The target is the Soul heme-binding protein from a Flavobacteriales bacterium: MKIKKKYYLFVPILITMFLVNSFFTTSQNLDETYIVLRKFDKVEIREYKPLLYVAYSDKEKKSGQNSYFRVLADYIFGANETNEKIAMTSPVVIKLHNEREMLFRMPKKYNKKNIPKPNNKDIDIVFSEKVLKATIRYSGYTNEQKEQRMIKELKNILLENNISHDNKFELLVYDPPYRLINRRNEISVRIK

The starting design was a 63-residue minibinder with three helices: QKVTEQDVKDFMRFLRYLKDYWKEAGDDEGKKEKIIANALMGAQFFLGDAGEEILNFIKKFLQ

Predicted complex (target, then binder):
């Protein structure tokens, strides 16, 4: 057994802990991308602005989430036509219908005209029109089993309240605040 | 899910990109806070179960 493998895990862990130890506040504001129209039970009904995304799908059913994130991270760090560094936004969106697809929302300064084209041709530029969505929040580690339970719960609540949806669910993964009690995940679906 | 050597390399590369943003942020605490949030996001995706352990440790330390 080689000591190098354990040492490799310690280095990134230590670097992350050092960065977090430098900041203890949670006053970070997210870009406001929606307004809340209603709240009931565990559900928010939100109206989202028109938004612009870059999207990547692993159509070959390859493993781990890291390949999706790596591909999109490469794009925002300069793997685009202008070699531009682009701020990463929250949440990361993962479409759960058909095959998994990961989306990064572009910062507000980007639009259809100025968004730099990806060098990777498998990255799509996706524009979302103003849209209503229902969301349900949960915390802690997430996996496919928990995702399915939360999807079922959201479906049941919407049915009980006579709210139609398109059955195309998304997982929203927020960056954890560094003085965290809980990770923030949400299941979301388009309604109306 | 176990972390691979490639996952660690990808996370370290991601952190190097964030280091550039850190330099550019200067004394802007808001930008530095976002960079830390981005680092934690990367840990969630690259490090699997180890990323969860990092978050749990930080949670205990800051309580």
């Amino acid at each position: 057994m080689k000591i190098k493998k354990k040492y490799y895990l310690f280095v990134p862990i230590l670097i992350t802990m050092f960065l977090v130890n430098s900041f203890f506040t949670t006053s970070q504001n997210l870009d406001e991308t929606y307004i809340v129209l209603r709240k009931f039970d565990k559900v928010e009904i939100r109206e989202y602005k028109p938004l612009l995304y870059v999207a990547y799908s692993d159509k070959e059913k390859k493993s781990g989430q890291n390949s999706y994130f790596r591909v999109l991270a490469d794009y925002i760090f300069g793997a685009n036509e202008t070699n531009e560094k682009i701020a990463m936004t929250s949440p990361v969106v993962i479409k759960l219908h058909n095959e998994r697809e990961m989306l990064f929302r572009m910062p507000k300064k980007y639009n259809k005209k100025n968004i730099p084209k990806p060098n990777n041709k498998d990255i799509d530029i996706v524009f979302s029109e103003k849209v209503l969505k229902a969301t349900i929040r949960y915390s802690g580690y997430t996996n496919e089993q928990k995702e399915q339970r939360m999807i079922k719960e959201l479906k049941n609540i919407l049915l009980e309240n006579n709210i139609s949806h398109d059955n195309k669910f998304e997982l929203l993964v927020y960056d954890p605040p560094y003085r965290l009690i809980n990770r923030r995940n949400e299941i979301s679906v388009r309604i109306k | 899910q176990k972390v691979t050597e490639q996952d660690v390399k990808d996370f370290m590369r991601f952190l190097r990109y964030l280091k550039d943003y850190w330099k550019e942020a200067g004394d802007d605490e808001g930008k530095k806070e976002k960079i830390i949030a981005n680092a934690l996001m990367g840990a969630q995706f690259f490090l699997g179960d180890a990323g969860e352990e990092i978050l749990n440790f930080i949670k205990k330390f800051l309580q």

The site on the target combined a helical stretch (Asn66, Phe69, Arg70, Ala73, Asp74, Phe77), largely hydrophobic strand residues (Val92, Ile94, Met102, Val173, Tyr174) and loops (Lys85, Met88, Tyr141, Asp175 through Tyr178, Leu180, Arg183). The starting design, which served as the first parent, had no reliable placement on the target.

All structures and outcomes here were computed rather than measured, so read every effect on binding as a prediction.

## Mutant 1

Gly42→Ile + Ile58→Leu ranked worse than the parent. The edits added a branched side chain to binder helix 2 and reshaped a hydrophobic one in helix 3. Neither design docked convincingly, so no contacts could explain the difference.

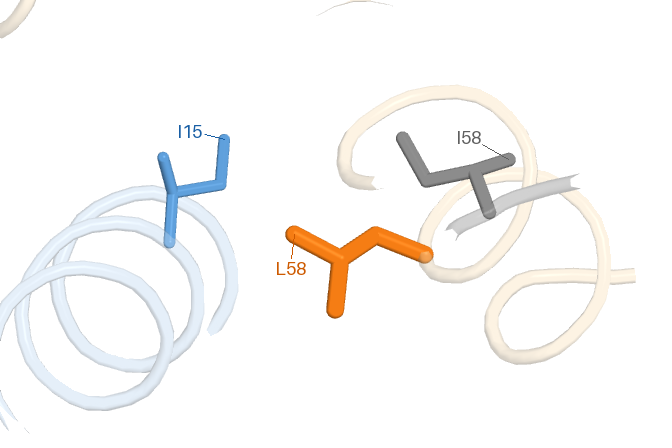
Ile58→Leu near target Ile15, with the parent overlaid on the mutant's pose; close-ups show the old side chain in gray, the new one in orange and target residues in blue. Each close-up shows one of several predicted models, with close polar atoms joined by dashes; the text counts only contacts that most of the models share.

## Mutant 2

The predicted effect of Arg13→His + Leu40→Thr was negative. Helix 1 gave up a long, positively charged side chain, and helix 2 traded a hydrophobic one for a smaller polar one. The binder's placement remained uncertain, and the parent was kept.

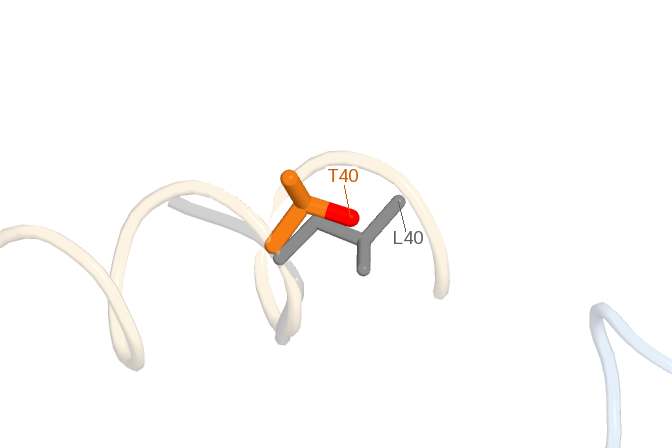
Leu40→Thr, with the parent overlaid on the mutant's pose and no target residue close enough to draw.

## Mutant 3

With Ile58→Phe + Gln63→Leu, the binder was predicted to bind more weakly. An aromatic ring in helix 3 and a leucine at the chain's end added hydrophobic surface without producing a defined interface. Both edits were dropped.

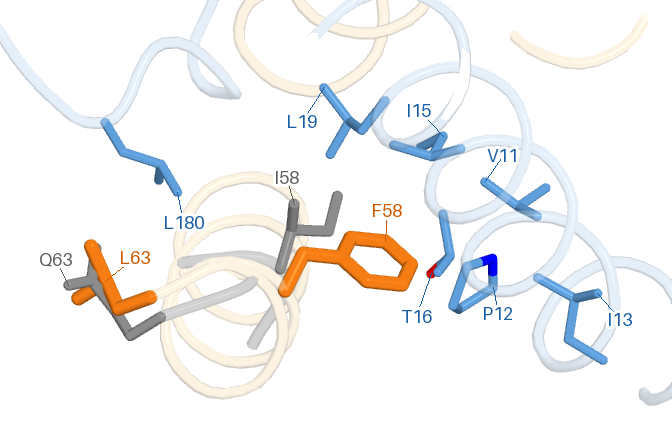
Ile58→Phe + Gln63→Leu near target Val11, Pro12, Ile13, Ile15 and Leu180, with the parent overlaid on the mutant's pose.

## Mutant 4

Arg13→Asn + Met41→Tyr ranked worse and was set aside. It removed a charge from helix 1 and replaced a flexible side chain in helix 2 with a rigid ring. Without a trustworthy pose, the cause stayed unclear.

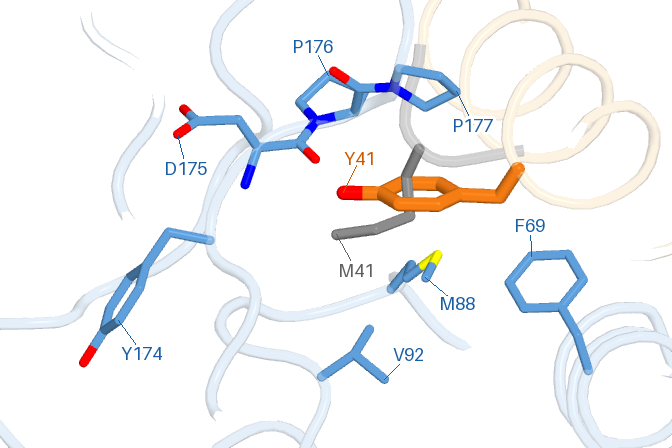
Met41→Tyr among target Phe69, Met88, Val92 and Tyr174 through Pro177.

## Mutant 5

Ala37→Arg + Phe46→Trp had a negative predicted effect. Both edits enlarged side chains in helix 2, and one added a positive charge. The binder still found no settled position, so the parent stayed.

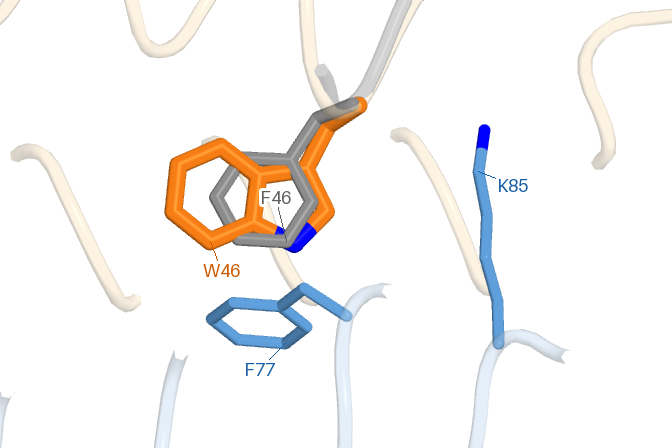
Phe46→Trp near target Phe77 and Lys85, with the parent overlaid on the mutant's pose.

## Mutant 6

Lys32→Tyr + Phe57→Met was predicted to bind more weakly than the parent. Helix 2 gained an aromatic ring while helix 3 lost one. There were no dependable contacts to interpret, and neither edit was retained.

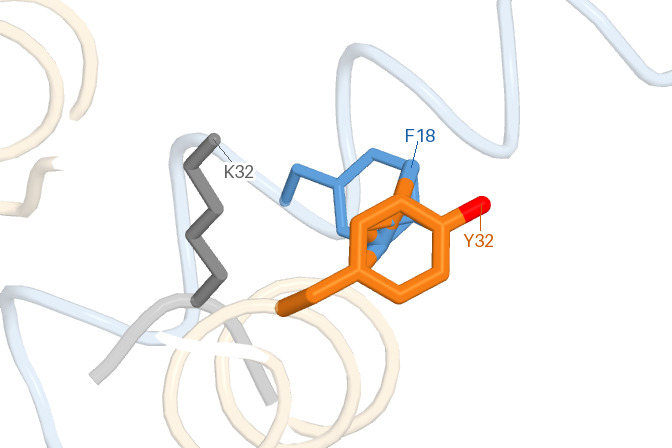
Lys32→Tyr near target Phe18, with the parent overlaid on the mutant's pose.

## Mutant 7

The pair Glu33→Ser + Glu52→Asp ranked worse. It removed an acidic group from helix 2 and shortened an acidic side chain in helix 3. Docking remained unresolved, and the starting design continued as the parent.

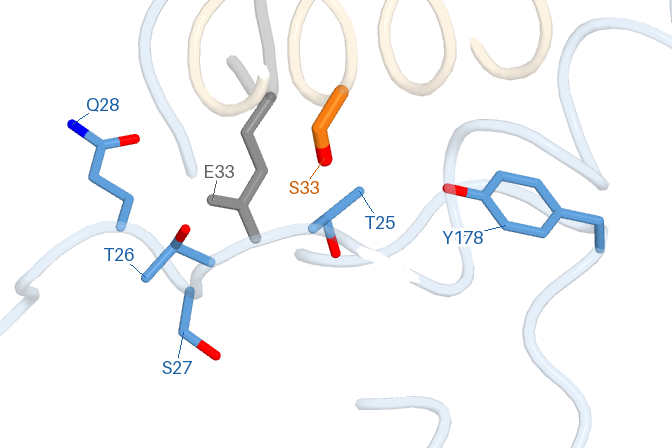
Glu33→Ser near target Thr25, Thr26, Ser27, Gln28 and Tyr178.

## Mutant 8

Phe46→Leu + Glu53→Asp ranked far better and became the parent. The binder now had a well-defined pose. Its Leu46, in helix 2, rested against target Phe69 and made a backbone hydrogen bond to target Asn66, while Asp53 in binder helix 3 had no consistent partner.

Leucine is hydrophobic but smaller than phenylalanine, so it may have fitted where the ring could not. That made it the likelier contributor, although the edits were not tested separately.

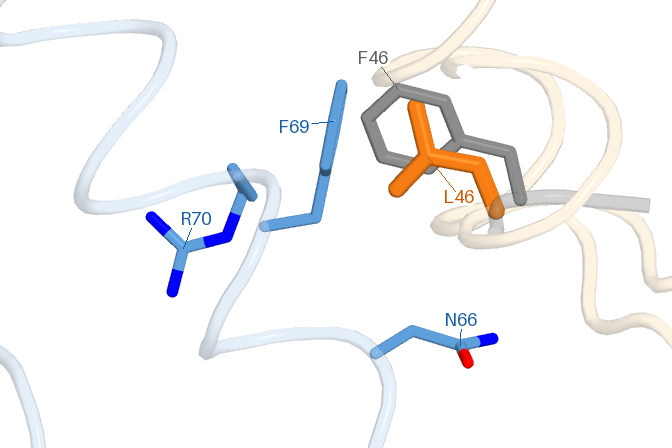
Phe46→Leu beside target Asn66, Phe69 and Arg70.

## Mutant 9

The modelled interface deteriorated with Asp10→Asn + Leu46→Ile, and the parent stood. In binder helix 1, Asp10 had formed a salt bridge with target Arg70; neutral asparagine still touched the arginine but could not pair with its charge. Binder Ile46 kept leucine's contacts, and binder Met41 gained packing against target Phe69. The lost salt bridge was the most visible explanation, though isoleucine's lower preference for helices could also have mattered.

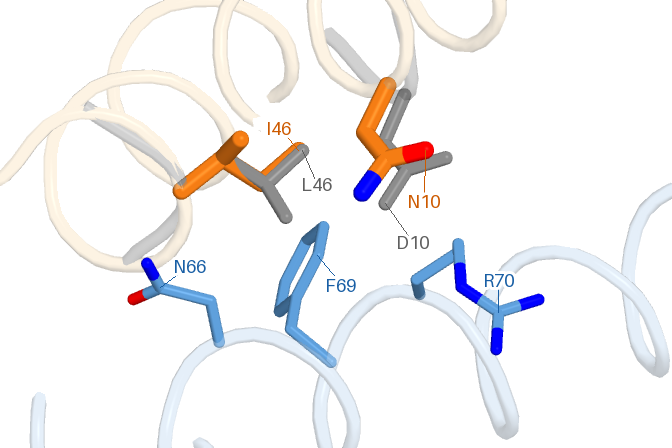
Asp10→Asn + Leu46→Ile with target Asn66, Phe69 and Arg70.

## Mutant 10

Phe14→Ile + Tyr17→Val was predicted to bind far more weakly and was discarded. In the parent's helix 1, Phe14 lay against target Phe69, Ala73, Phe77 and Met88, and binder Tyr17 also covered target Phe77. With both rings replaced, the binder lost its defined pose. The smaller, branched side chains probably could not span this broad hydrophobic surface.

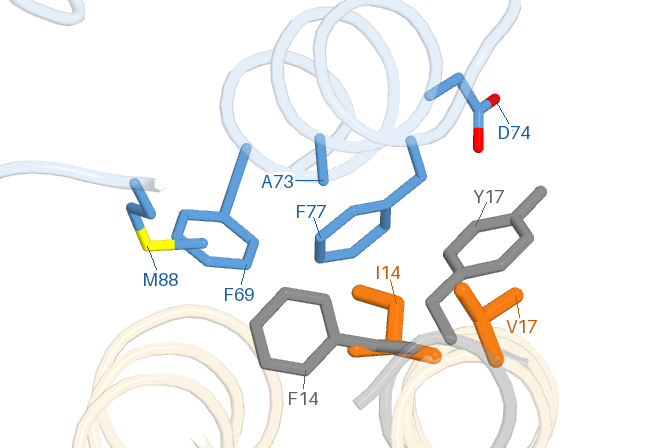
Phe14→Ile + Tyr17→Val with target Phe69, Ala73, Asp74, Phe77 and Met88.

## Mutant 11

With Asp7→Gln + Ile54→Thr, the modelled interface improved, and both edits were carried forward. Their own contacts did not explain the gain. Asp7 in binder helix 1 had packed against and hydrogen-bonded to target Asn66, which glutamine only grazed, and position 54 in helix 3 had no regular contact before or after.

Elsewhere, binder Tyr17 gained a hydrogen bond to target Asp74, and binder Leu46 reached target Arg70. A subtle adjustment in how the helices sat may have supplied the benefit.

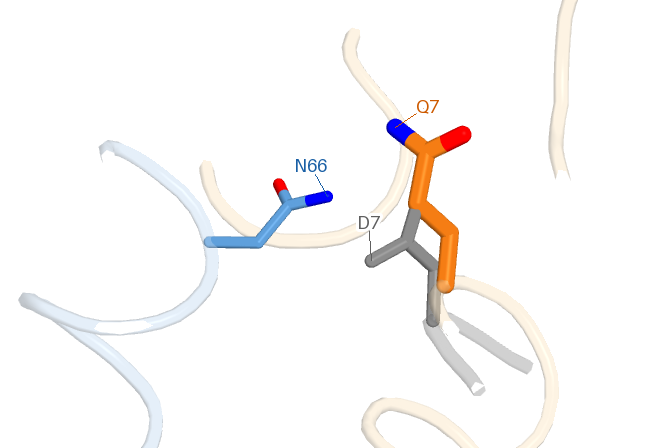
Asp7→Gln beside target Asn66.

## Mutant 12

For Tyr21→His + Asn38→Asp, the predicted effect was strongly negative. Tyr21 in binder helix 1 had leaned on target Phe77 and Lys85, and Asn38 in binder helix 2 on target Met88. The mutant could no longer be placed reliably and was dropped. Putting a charge against methionine may have been costly, but the smaller ring at position 21 could have contributed too.

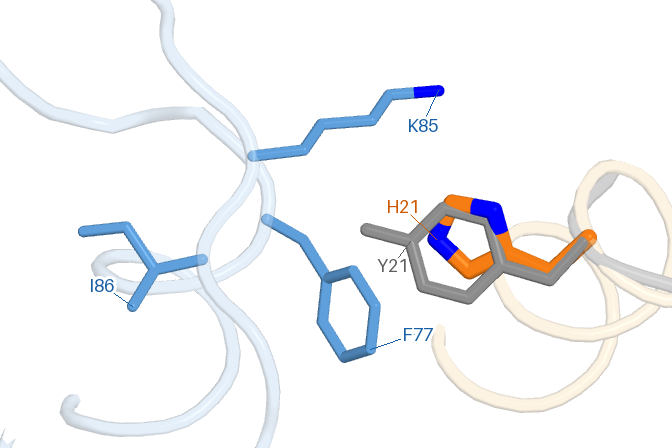
Tyr21→His near target Phe77, Lys85 and Ile86, with the mutant overlaid on the parent's pose.

## Mutant 13

Tyr21→Asp + Leu62→Phe was predicted to bind more tightly and became the parent. Binder position 21 exchanged its packing against target Phe77 and Lys85 for a salt bridge to that lysine. Position 62 in helix 3 made no lasting target contact with either side chain, and binder Met41 lost its packing against target Asp175. The new charge pair was the most plausible source of the gain, suggesting that an acid suited this spot better than a ring.

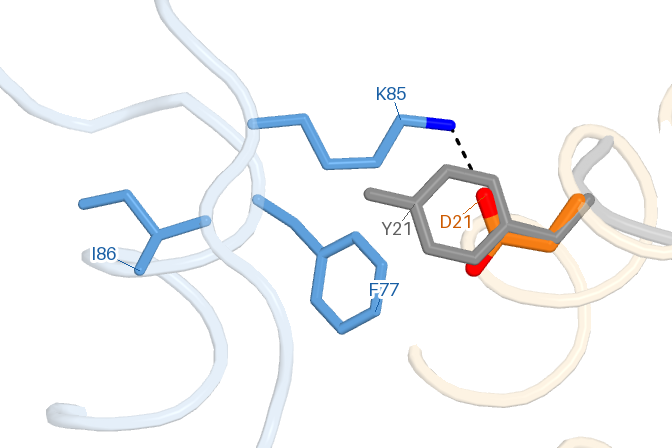
Tyr21→Asp near target Phe77, Lys85 and Ile86.

## Mutant 14

Asp21→Gln + Phe45→Leu ranked far worse, leaving the parent in place. Binder Gln21 lost the salt bridge to target Lys85 and merely brushed target Phe77. In binder helix 2, Phe45 had contacted target Phe69, Val92, Ile94, Met102 and Val173; leucine no longer reached Ile94.

Binder Met41 also lost target Val173 and Pro176, and binder Leu46 lost target Arg70. New contacts from binder Phe14 to target Met88 and binder Met41 to target Asp175 evidently did not compensate. Both the missing charge and the looser packing may have counted.

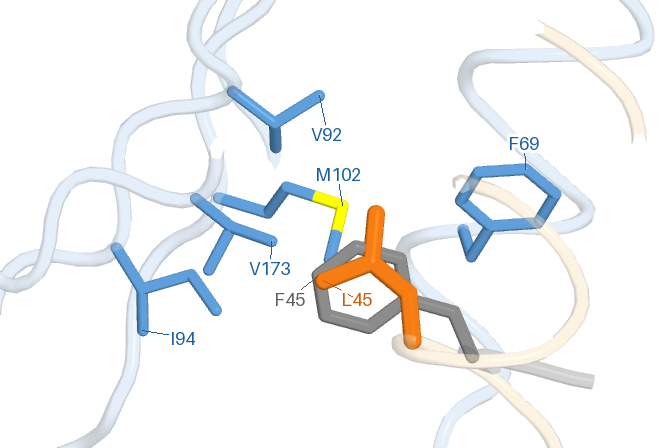
Phe45→Leu among target Phe69, Val92, Ile94, Met102 and Val173.

## Mutant 15

After Phe14→Met + Asp21→Tyr, the modelled interface deteriorated sharply, and neither edit was kept. Binder Met14 held on to target Phe69 and Phe77 but missed Ala73. The restored tyrosine touched target Lys85 without a salt bridge. Binder Tyr17 lost its hydrogen bond to target Asp74, and binder Met41 traded target Met88 for Asp175.

Tyrosine had been tolerated at position 21 in earlier parents, so the size of the drop hinted that losing the flat ring at 14 mattered too.

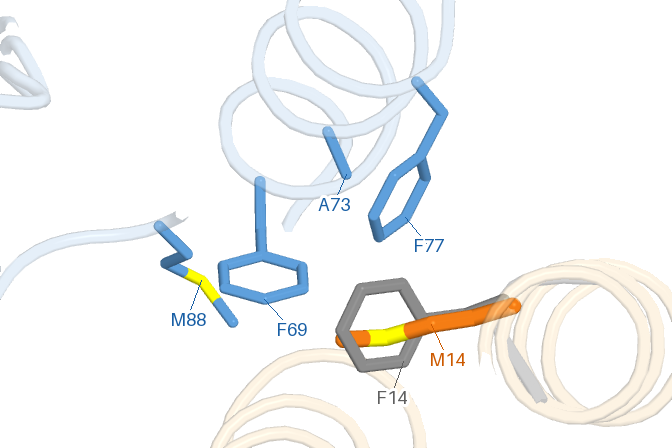
Phe14→Met among target Phe69, Ala73, Phe77 and Met88.

## Mutant 16

Asp10→Trp + Gln44→Val was predicted to bind more weakly and was not adopted. Tryptophan lay against target Arg70 but gave up the salt bridge. Position 44 in binder helix 2 remained marginal, skimming target Pro176 and Arg183 but no longer Val173, while binder Met41 regained target Asp175. As with asparagine at position 10, contact alone seemed a poor substitute for charge.

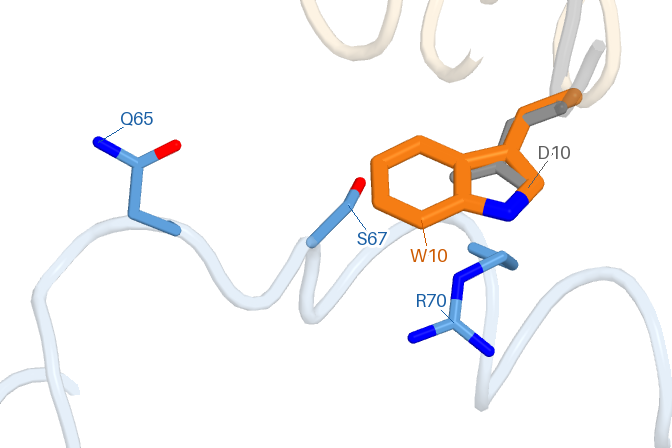
Asp10→Trp near target Gln65, Ser67 and Arg70.

## Mutant 17

Gln44→Glu + Leu46→Phe had a large negative predicted effect, so the parent remained. Binder Leu46 had nestled against target Phe69 and Arg70, with binder Gln44 at the fringe of target Val173, Pro176 and Arg183. The mutant had no dependable pose, like every earlier design carrying Phe46. This supported a size limit at that position, although the new charge at 44 could not be excluded as a cause.

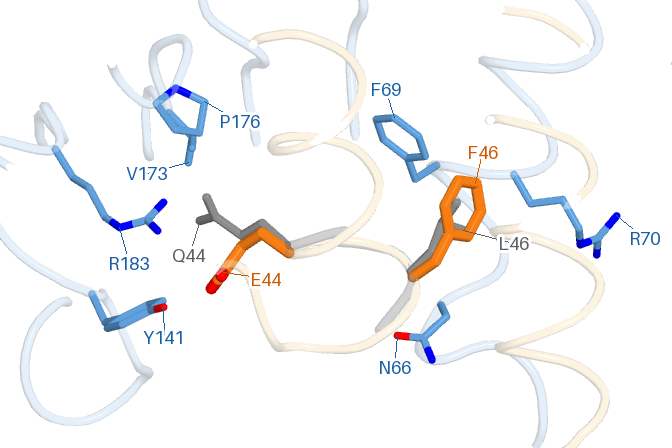
Gln44→Glu + Leu46→Phe near target Asn66, Phe69, Arg70, Val173, Pro176 and Arg183, with the mutant overlaid on the parent's pose.

## Mutant 18

Asp21→Arg + Lys59→Ile ranked far worse and was rejected. Arginine replaced the salt bridge with only a glancing contact to target Lys85, plausibly because like charges repel. Lys59 in binder helix 3 had packed against and hydrogen-bonded to target Tyr178, whereas isoleucine found no stable partner. The pose shifted, and binder Tyr17 lost its hydrogen bond to target Asp74.

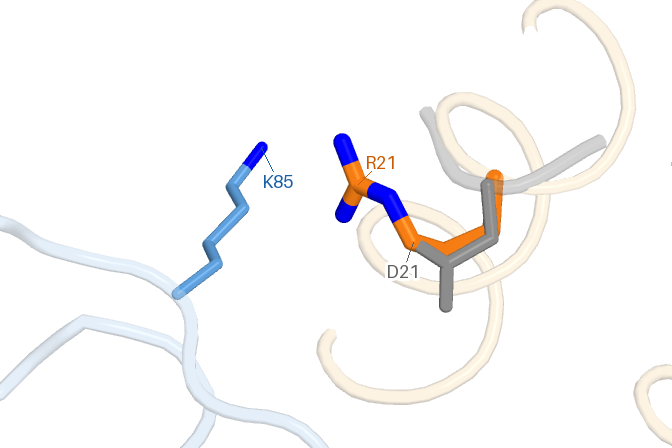
Asp21→Arg near target Lys85, with the parent overlaid on the mutant's pose.

## The resulting design

The best design overall was mutant 13: QKVTEQQVKDFMRFLRYLKDDWKEAGDDEGKKEKIIANALMGAQFLLGDAGEDTLNFIKKFFQ

It carried Asp7→Gln + Tyr21→Asp + Phe46→Leu + Glu53→Asp + Ile54→Thr + Leu62→Phe, ranked far better than the start and had a confidently modelled interface.

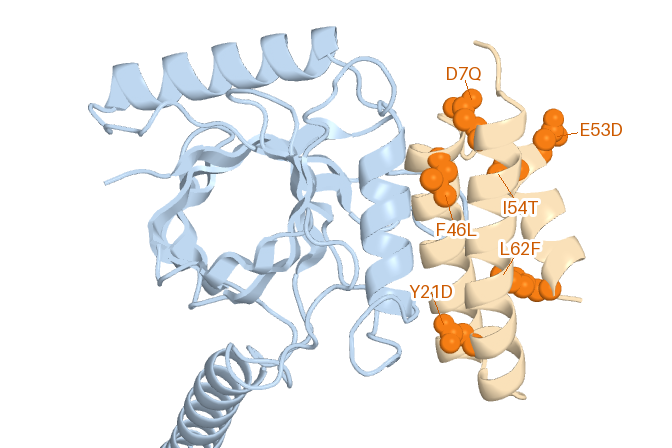
The whole final complex, with the target in pale blue, the binder in pale orange and side chains that differ from the start as orange spheres.

## What the predictions favored

The predictions favored a hydrophobic center built from binder helices 1 and 2. On helix 1, aromatic Phe14 covered target Phe69, Ala73 and Phe77, with binder Tyr17 and Leu18 also meeting that last ring. On helix 2, flexible Met41 stretched across target Phe69, Met88, Val92, Val173, Tyr174 and Pro176. Aromatic binder Phe45 reached the target's strands as far as Ile94, while the more compact binder Leu46 fitted against target Phe69 and Arg70.

Around that center, they favored complementary charges. Acidic binder Asp10 and Asp21 paired with target Arg70 and Lys85, and basic binder Arg13 and Lys34 with target Asp74 and Asp175, respectively. Hydrogen bonds joined binder Tyr17 to target Asp74 and binder Lys59 to target Tyr178, and a backbone hydrogen bond linked binder Ala50 to target Arg183.

Because edits came in pairs, preferences at single positions remained inferences, and the retained edits at 53, 54 and 62 had no direct contacts to recommend them. The predictions argued against removing the binder's rings at 14, 17 and 45, placing a ring at 46, neutralizing the acid at 10 or 21, reversing the charge at 21, adding acids at 38 or 44, and replacing Lys59 with a hydrophobic side chain.